# Fitting an antibody to an acidic face of CopZ

A protein surface crowded with glutamates poses a chemical problem. Carboxylates are well solvated, so a binder that covers them must replace their water with hydrogen bonds or positive charge, while also fitting the nonpolar side chains between them. The site here is such a surface, a largely helical face of the copper chaperone CopZ from Actinomycetes.

Target sequence: MNTATYKVTGMTCNGCANKVKNLLSELDGVDAVEVDLAAGRATLRASRGIDEARVVETLEEAGYEAARA

Starting antibody Fv: VH: QVQLVESGGGVVRPGRSLRLSCAASGFTVIDFSMNWVRQAPGKGLEWVAYILAKGNYVYYRDSVKGRFTISRDDSKNTLYLQMNSLRTEDTAVYYCARRPKLRPGQPLTPGDQEVWGLGTTVTVSS VL: DIVMTQSPLSLSVTPGEPASISCRSSQSLLLGGFLYLLDWYLQKPGHSPQLLIYLASNRDSGVPDRFSGSGSGTEYTLKISRVEAEDVGVYYCMQARHSPRTFGQGTKLEIK

Predicted starting complex, target first:
């Protein structure tokens, strides 16, 4: 069970947090996503490991910046 | 004012190496995701490599993995493509491109839009 | 790799008339239920490519209103409401939903 937290810049409202959750939940191998809007963080749990580059790229395509926390 | 200038192309035999440079001005390279895209004579566009903003995450098309390396030097504000073990099918014009910074629901500003260089020609022939 | 198929491959248009170019992907380009990871590019003769449309329907800065993009899932369309002489060139769609990024084969637009 792999868990990783990312700092996500650009989330300004609950709508943005829900969109980030939806985007990340569709990535291969991701089992769960929790988004903390106030902290600007998203936490992913993946049973088969996390493709960190794919996470960052996916958020970039939606207009958010992300880095491993 | 934002500009990308490629250099380092040339004519080489198969199996040799070339290093392409993409000098940036008017913006800071590390702040944007950057690409190399190529176009063989008379052919369409083909994505080659991608380096993400502010990080070291890189992607390559399968046909160049293990032979090509994308990198940047922040002190010189320059993107590179090191091309080893060149093949005739690598013959193309190579473009350097800056990926735009996208924002949900907002139009792009001129400062964040996509920018392309003019390209540099690589010819691999025996 | 995701195959992007453009239609038509060549288009000859009278100035002032509309043009439409389609792009079909071998898999859906939708992500998160709302994000369509499809861009359109124009390469004018003798020039580098330029971005026209990003995320299926958003015009890049400085792109005229006569260009519009639409589509969903596996089918996307670029429309030019009234073609002008400066619109001549090759149009490419490009997907970013699946690694690696892939372009369509291009559509050459000419004025007749």
């Amino acid at each position: 069970m792999n868990t990783a937290t990312y700092k996500v810049t650009g989330m300004t409202c609950n709508g943005c947090a829900n969109k980030v959750k939806n985007l990340l939940s569709e990535l291969d191998g991701v089992d769960a996503v929790e988004v903390d809007l106030a902290a600007g963080r998203a936490t992913l749990r993946a049973s088969r490991g996390i493709d960190e580059a794919r996470v960052v790229e996916t958020l970039e395509e939606a207009g958010y910046e992300a880095a491993r926390a | 004012q934002v500009q990308l200038v490629e250099s380092g192309g040339g004519v080489v035999r198969p199996g040799r190496s070339l290093r392409l440079s993409c000098a940036a001005s008017g913006f800071t390279v590390i702040d944007f995701s950057m690409n190399w895209v190529r176009q063989a004579p008379g052919k369409g566009l083909e994505w080659v490599a991608y380096i993400l903003a502010k990080g070291n995450y890189v992607y390559y098309r399968d046909s160049v993995k293990g032979r090509f390396t994308i990198s940047r030097d922040d002190s010189k504000n320059t993107l590179y493509l090191q091309m080893n073990s060149l093949r005739t099918e690598d013959t193309a014009v190579y473009y350097c491109a800056r990926r735009p910074k996208l924002r949900p629901g907002q139009p792009l500003t001129p400062g964040d839009q996509e920018v392309w260089g003019l390209g540099t020609t690589v010819t691999v022939s025996s | 790799d995701i195959v992007m198929t453009q239609s038509p491959l060549s288009l000859s248009v009278t100035p002032g008339e509309p043009a439409s170019i389609s792009c079909r992907s071998s898999q859906s380009l939708l992500l998160g239920g709302f994000l369509y990871l499809l861009d359109w590019y124009l390469q004018k003769p003798g020039h580098s490519p330029q971005l026209l449309i990003y995320l299926a329907s958003n015009r890049d800065s400085g792109v005229p209103d006569r260009f519009s993009g639409s589509g969903s899932g596996t089918e996307y369309t670029l429309k030019i409401s009234r073609v002008e002489a400066e619109d001549v060139g090759v149009y490419y769609c490009m997907q970013a939903r699946h690694s690696p990024r892939t372009f369509g084969q291009g559509t050459k637009l000419e004025i007749k």

All structures and binding effects below are model predictions, and experiments could show something different. Antibody residues carry H: or L: for the heavy or light chain, and residues without a prefix belong to CopZ. Numbering is sequential along each chain, rather than following an antibody scheme. Each candidate is made from the running best, initially the starting design, and compared with it.

## H:L52Y/H:Y59K/L:G32N

In CDR-H2, H:Leu52 rests against Val56 and Glu57, while H:Tyr59 hydrogen-bonds to Glu57 and the backbone of Ala53 and Arg54. In CDR-L1, the backbone of L:Gly32 hydrogen-bonds to Glu26. They become tyrosine, lysine and asparagine, respectively.

Predicted affinity decreases, and the swaps are dropped. No reliable pose emerges. Lysine's charge may be a poor trade for tyrosine's packing and hydrogen bonds, but any of the swaps could be responsible.

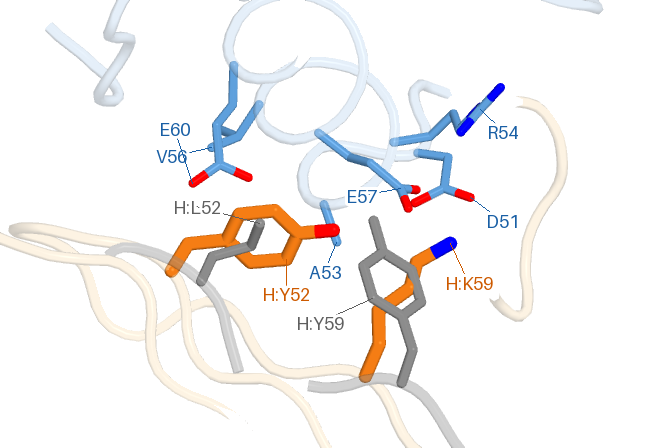
H:L52Y/H:Y59K near Ala53, Val56 and Glu57, with old side chains in gray, new ones in orange and target residues in blue. Here and below, any dashes link polar atoms that lie close in one sampled model; some don't hold up in repeat predictions, and the text doesn't count them.

## L:F34D

L:Phe34 in CDR-L1 lies against Lys19 and Leu23. This swap replaces its ring with a short carboxylate.

The candidate is predicted to bind worse and is set aside. Its placement is uncertain. Although aspartate could in principle pair with Lys19, it probably cannot replace the ring's cover over Leu23 and the lysine's hydrocarbon stem.

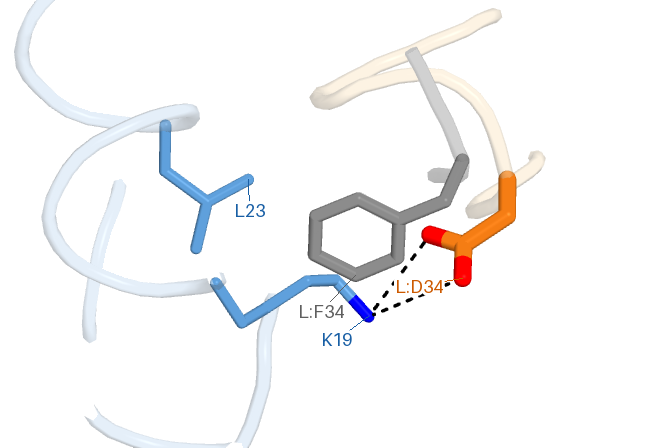
L:F34D beside Lys19 and Leu23.

## H:R99I/H:P104L/L:G32L

In CDR-H3, H:Arg99 forms a salt bridge with Glu61, and H:Pro104 sits against Gly63 and Tyr64. They become isoleucine and leucine, while L:Gly32, the backbone partner of Glu26, also becomes leucine.

The combination underperforms in silico and is discarded. It yields no dependable pose. Removing a positive partner from Glu61 is a plausible cost, though it cannot be separated from the other swaps.

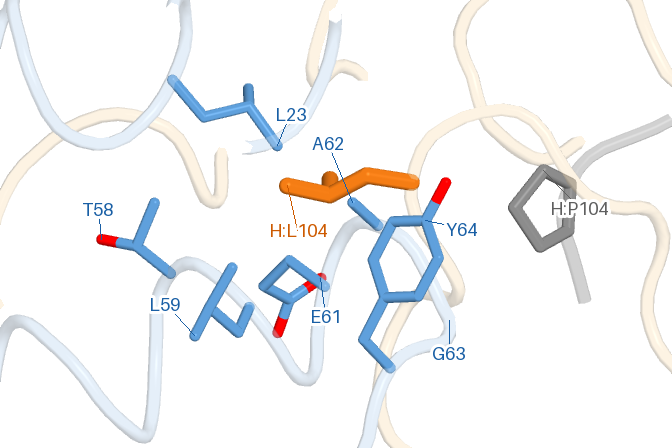
H:P104L laid onto the earlier design's pose, near Ala62, Gly63 and Tyr64.

## H:Y57R

H:Tyr57 in CDR-H2 hydrogen-bonds to Glu52 and lays its ring across Glu52, Ala53 and Val56. Arginine takes its place.

Predicted affinity decreases sharply, so tyrosine stays. The new contacts cannot be assigned with confidence. The likely lesson is that a flexible cation, even beside a glutamate, does not reproduce a rigid ring that both packs and positions a hydroxyl.

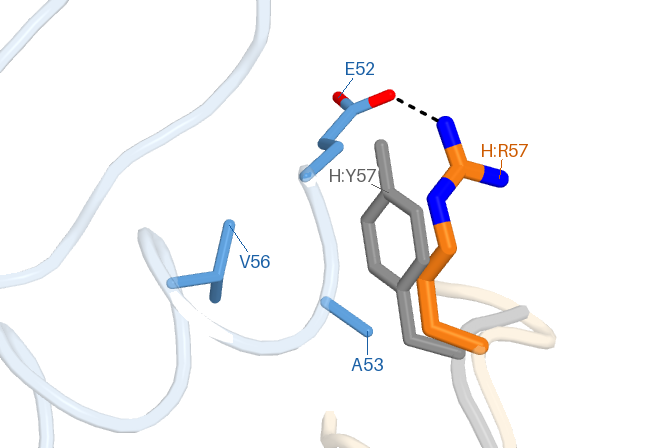
H:Y57R with Glu52, Ala53 and Val56.

## H:L102P

H:Leu102 in CDR-H3 leans on Glu61. Proline shortens the side chain and restricts the backbone.

Predicted binding is essentially unchanged, and the running best stands. Proline only grazes Glu60, Glu61 and Gly63, suggesting that leucine's packing contributes little.

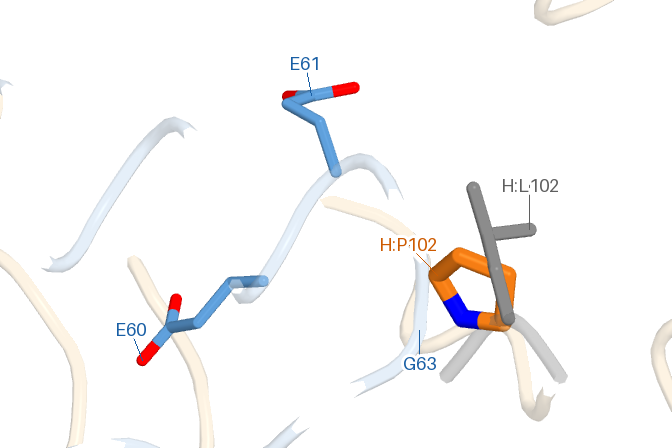
H:L102P near Glu60, Glu61 and Gly63.

## H:L102F

The same leucine against Glu61 now becomes a larger, aromatic phenylalanine.

The swap is computed to be neutral and is not kept. The ring also lies against Glu61, and elsewhere L:Arg97 in CDR-L3 gains a salt bridge with Glu26. Neither the added bulk nor that pairing appears to bring a net benefit.

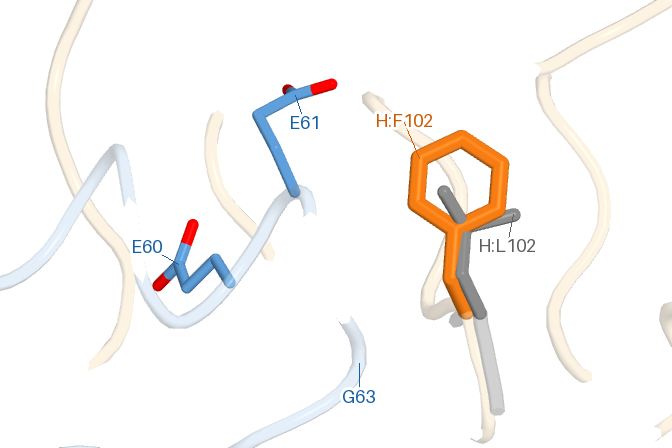
H:L102F near Glu60, Glu61 and Gly63.

## H:Y50R/L:G32N

H:Tyr50 in CDR-H2, which hydrogen-bonds to Glu60, becomes arginine. L:Gly32, bonded through its backbone to Glu26, becomes asparagine.

This pair is predicted to bind much worse and is rejected. No trustworthy pose results. Arginine may fit poorly in the tyrosine's space, or CDR-L1 may need a backbone shape that glycine adopts most easily.

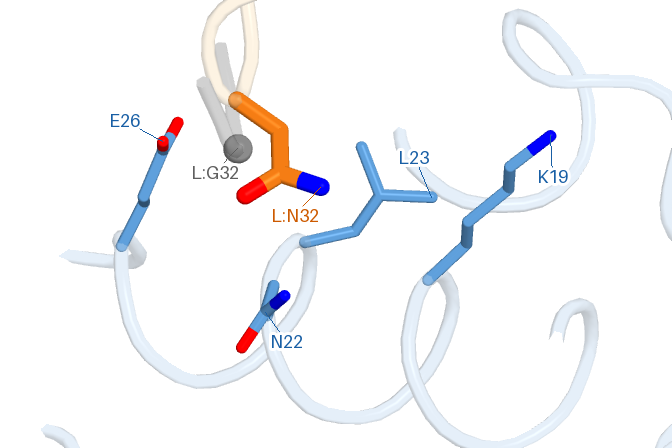
L:G32N with Lys19, Asn22, Leu23 and Glu26.

## H:L108P/H:D112S

Neither H:Leu108 nor H:Asp112 in CDR-H3 keeps steady contact with CopZ. Proline and serine constrain the backbone and remove a negative charge.

Computed affinity holds about level, leaving the running best in place. The new residues also make no lasting contact, while the bridge from L:Arg97 to Glu26 appears again. These positions seem tolerant of change.

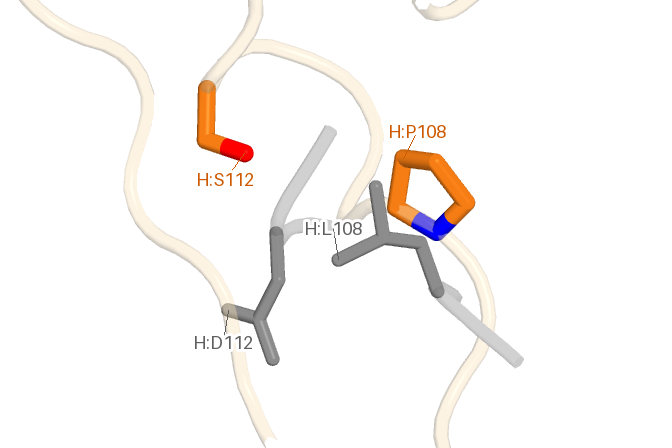
H:L108P/H:D112S, with no target residue close enough to draw.

## L:Y36P/L:D60S

L:Tyr36 in CDR-L1 and L:Asp60 in CDR-L2 have no steady target contacts either. They too become proline and serine.

The change is computed to be strongly unfavorable and is abandoned. The pose is unresolved, and lost direct contacts cannot explain the result. L:Tyr36 does lie between L:Leu35, which touches Leu23 and Ala62, and L:Leu37, which touches Glu61. Proline might displace those neighbors, although the CDR-L2 swap could also matter.

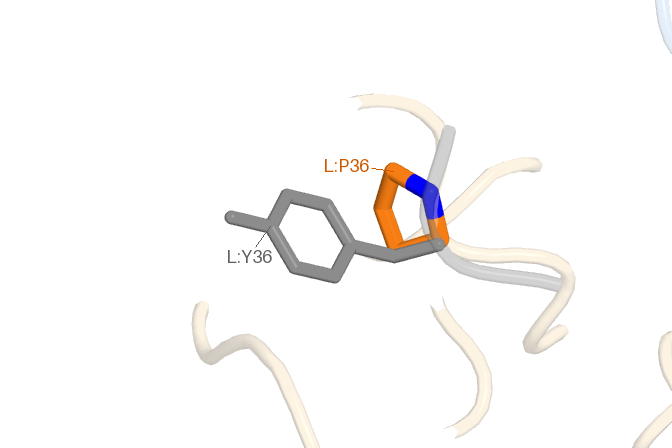
L:Y36P, with no target residue within drawing range.

## H:L102R

Arginine replaces H:Leu102, putting a positive charge where leucine meets Glu61.

The candidate performs about equally in silico, so leucine remains. Arginine merely brushes Gly63 and forms no bridge to Glu61, though L:Arg97 again pairs with Glu26. With proline, phenylalanine and arginine all tolerated, this side chain probably matters little.

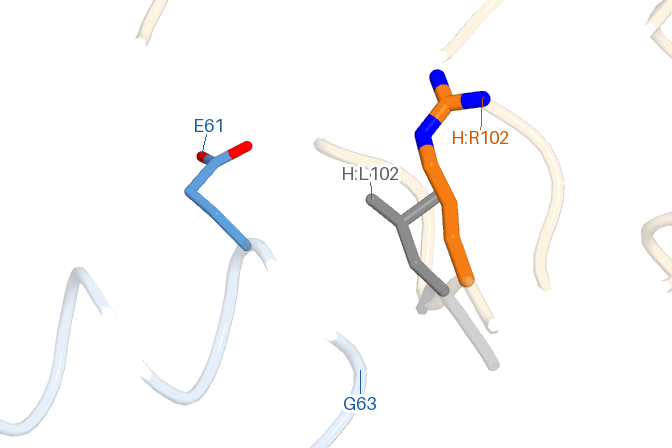
H:L102R near Glu61 and Gly63.

## H:K54G/L:G32Q/L:R101H

H:Lys54 in CDR-H2 just reaches Glu65, L:Gly32 bonds to Glu26, and L:Arg101 in CDR-L3 forms salt bridges with Glu57 and Glu61. They become glycine, glutamine and histidine.

Predicted affinity decreases steeply, and none of the swaps is kept. The model finds no convincing pose. Histidine is shorter than arginine and mostly neutral, so it would probably leave Glu57 and Glu61 less well compensated, but its effect is not isolated.

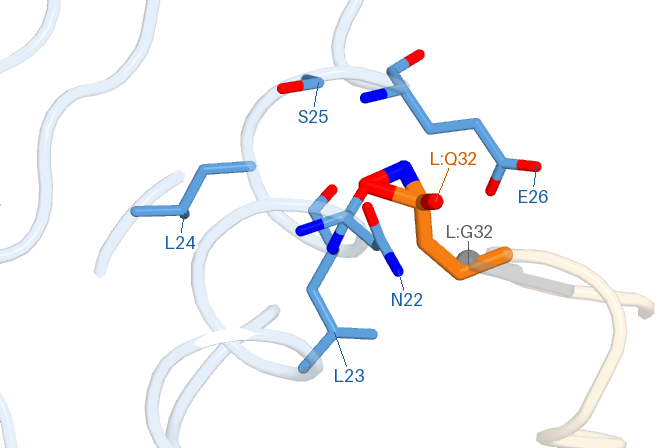
L:G32Q beside Asn22, Leu23 and Glu26.

## H:R103E/L:L31F/L:F34L

H:Arg103 in CDR-H3, which skims Gly63, becomes glutamate. In CDR-L1, L:Leu31 nestles among Leu23, Glu26 and Thr58, and L:Phe34 covers Lys19 and Leu23. These two exchange residue types.

The candidate underperforms badly in silico and is dropped. Without a reliable pose, the cause is open. The charge reversal may repel this acidic face, and relocating the ring may spoil the fit around Leu23.

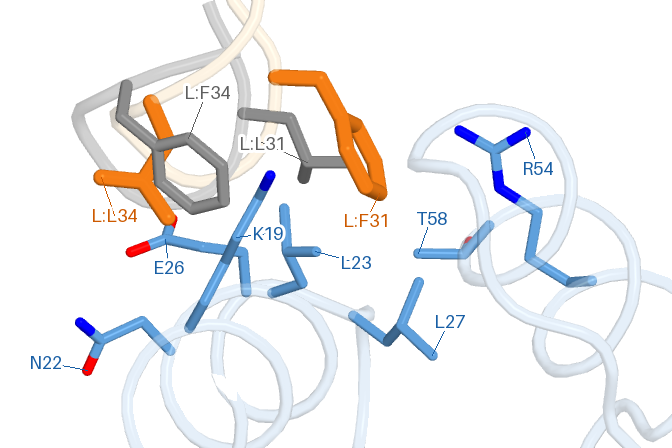
L:L31F/L:F34L with Lys19, Leu23, Glu26 and Thr58.

## H:G55T

H:Gly55 in CDR-H2 has no steady contact with CopZ. Threonine adds a branched side chain and limits backbone freedom.

Predicted affinity increases, and this candidate becomes the running best. Threonine makes no lasting target contact itself, but neighboring H:Lys54 gains a salt bridge with Glu65. The benefit is probably indirect, through a loop shape that presents the lysine better.

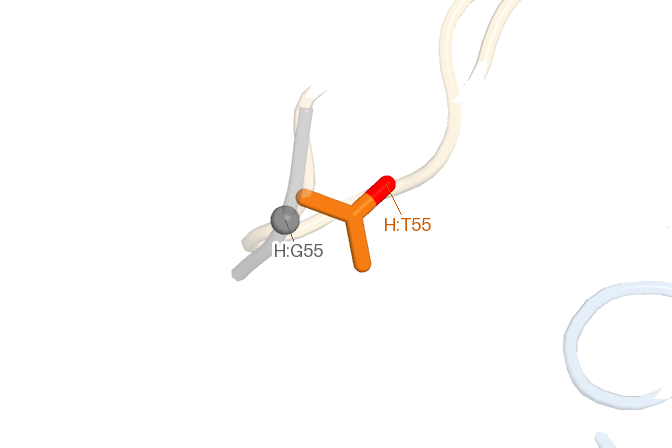
H:G55T, with no target residue near enough to show.

## L:L31I/L:A96L

In the running best, L:Leu31 lies against Leu23 and Glu26, while L:Ala96 in CDR-L3 makes only glancing contact with Arg54 and Glu61. They become isoleucine and leucine.

The pair is predicted to bind better and is carried forward with H:G55T. L:Ile31 keeps the same partners, while L:Leu96 packs against Glu61 and hydrogen-bonds to Arg54 through its own backbone. Elsewhere, H:Tyr50 moves its hydrogen bond from Glu60 to Glu57, and H:Tyr59 leaves Glu57 and bonds to Asp51. Filling space beside Glu61 may help the interface settle, though neither swap is tested alone.

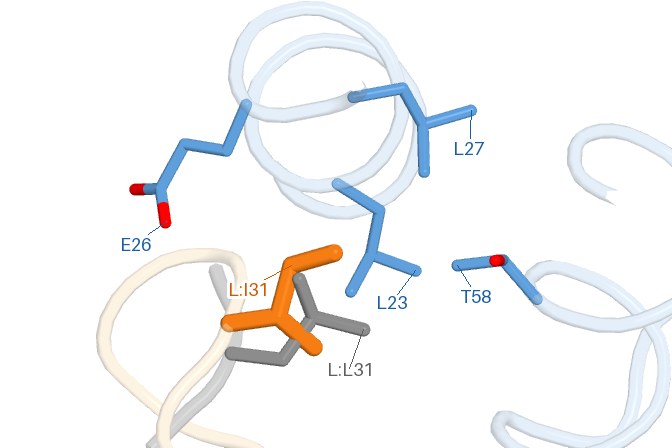
L:L31I among Leu23, Glu26, Leu27 and Thr58.

## H:G111E/H:Q113A

H:Gly111 and H:Gln113 in CDR-H3 lack steady target contacts. They become glutamate and alanine.

Predicted affinity stays about the same, and the swaps are not adopted. Neither new residue engages CopZ, which may explain why the extra negative charge is tolerated. H:Tyr50 loses its hydrogen bond to Glu57 at no evident cost.

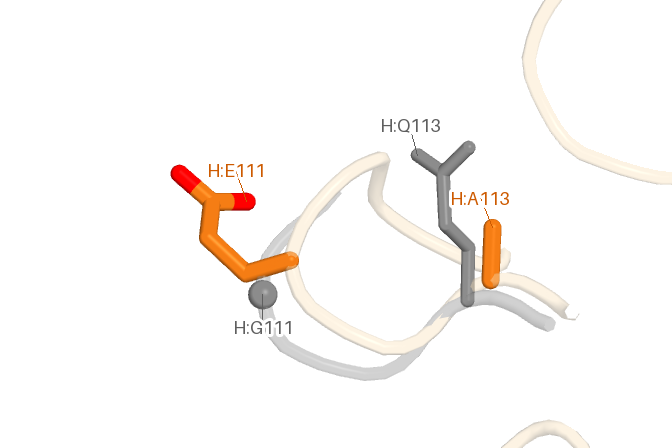
H:G111E/H:Q113A, with no target residue close enough to appear.

## H:P100I/H:P104V/L:L30V

In CDR-H3, H:Pro100 has no steady target contact, and H:Pro104 rests on Gly63 and Tyr64. L:Leu30 in CDR-L1 lightly touches Glu26. The first becomes isoleucine and the others valine.

This candidate outperforms the running best in silico and replaces it. H:Val104 retains the packing and adds a backbone-to-backbone hydrogen bond with Gly63. H:Ile100 stays out of steady contact, and L:Val30 still only grazes Glu26. Valine has the amide hydrogen that proline lacks, which offers a plausible explanation, although the gain belongs to the swaps together. Leucine also has that hydrogen, so its earlier candidate may have suffered from its shape or from the accompanying swaps.

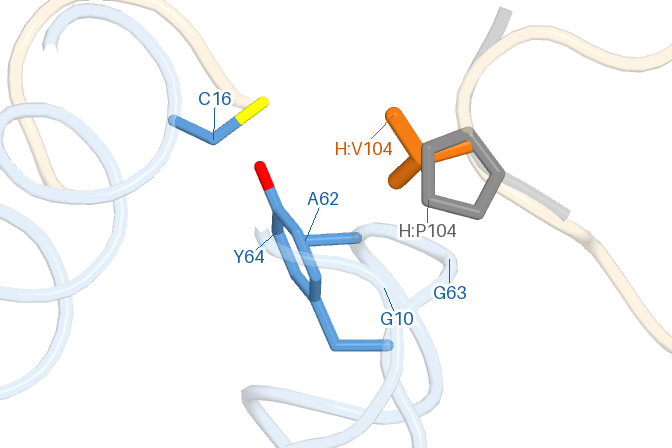
H:P104V near Ala62, Gly63 and Tyr64.

## The resulting design

The overall best carries H:G55T/H:P100I/H:P104V/L:L30V/L:L31I/L:A96L. It is predicted to bind far better than the start, and its interface is modelled with confidence.

Final sequence: VH: QVQLVESGGGVVRPGRSLRLSCAASGFTVIDFSMNWVRQAPGKGLEWVAYILAKTNYVYYRDSVKGRFTISRDDSKNTLYLQMNSLRTEDTAVYYCARRIKLRVGQPLTPGDQEVWGLGTTVTVSS VL: DIVMTQSPLSLSVTPGEPASISCRSSQSLVIGGFLYLLDWYLQKPGHSPQLLIYLASNRDSGVPDRFSGSGSGTEYTLKISRVEAEDVGVYYCMQLRHSPRTFGQGTKLEIK

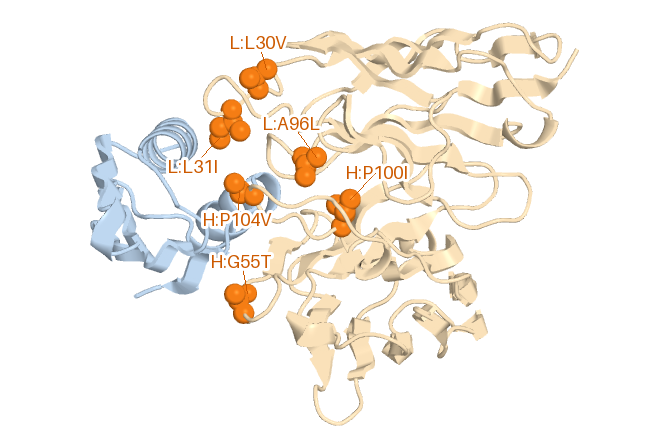
The whole final complex, with CopZ in pale blue, the antibody in pale orange and side chains that differ from the start as orange spheres.

## What this target wants from a binder

The predictions favor precisely placed positive charge: H:Arg99 at Glu61, L:Arg101 at Glu57 and Glu61, and H:Lys54 at Glu65. Other carboxylates take hydroxyl partners, with H:Ser33 at Glu60, H:Tyr57 at Glu52 and H:Tyr59 at Asp51. Those tyrosines, together with H:Tyr50 and H:Leu52, also cover the helix around Ala53, Val56 and Glu57.

Around Leu23, the favored side chains are nonpolar: L:Ile31, L:Phe34 and L:Leu35. L:Leu37 and L:Leu96 pack against Glu61, and H:Val104 meets Gly63 and Tyr64 with a backbone free to hydrogen-bond. Threonine at H:55 appears to help indirectly, whereas H:102 accepts varied side chains without gain.

The predictions argue most directly against trading H:Tyr57 for arginine or L:Phe34 for aspartate, despite the opposite charges nearby. More tentatively, because the evidence comes from combined swaps, they favor keeping L:Gly32, H:Tyr50 and the bridging arginines, and avoiding proline at L:36.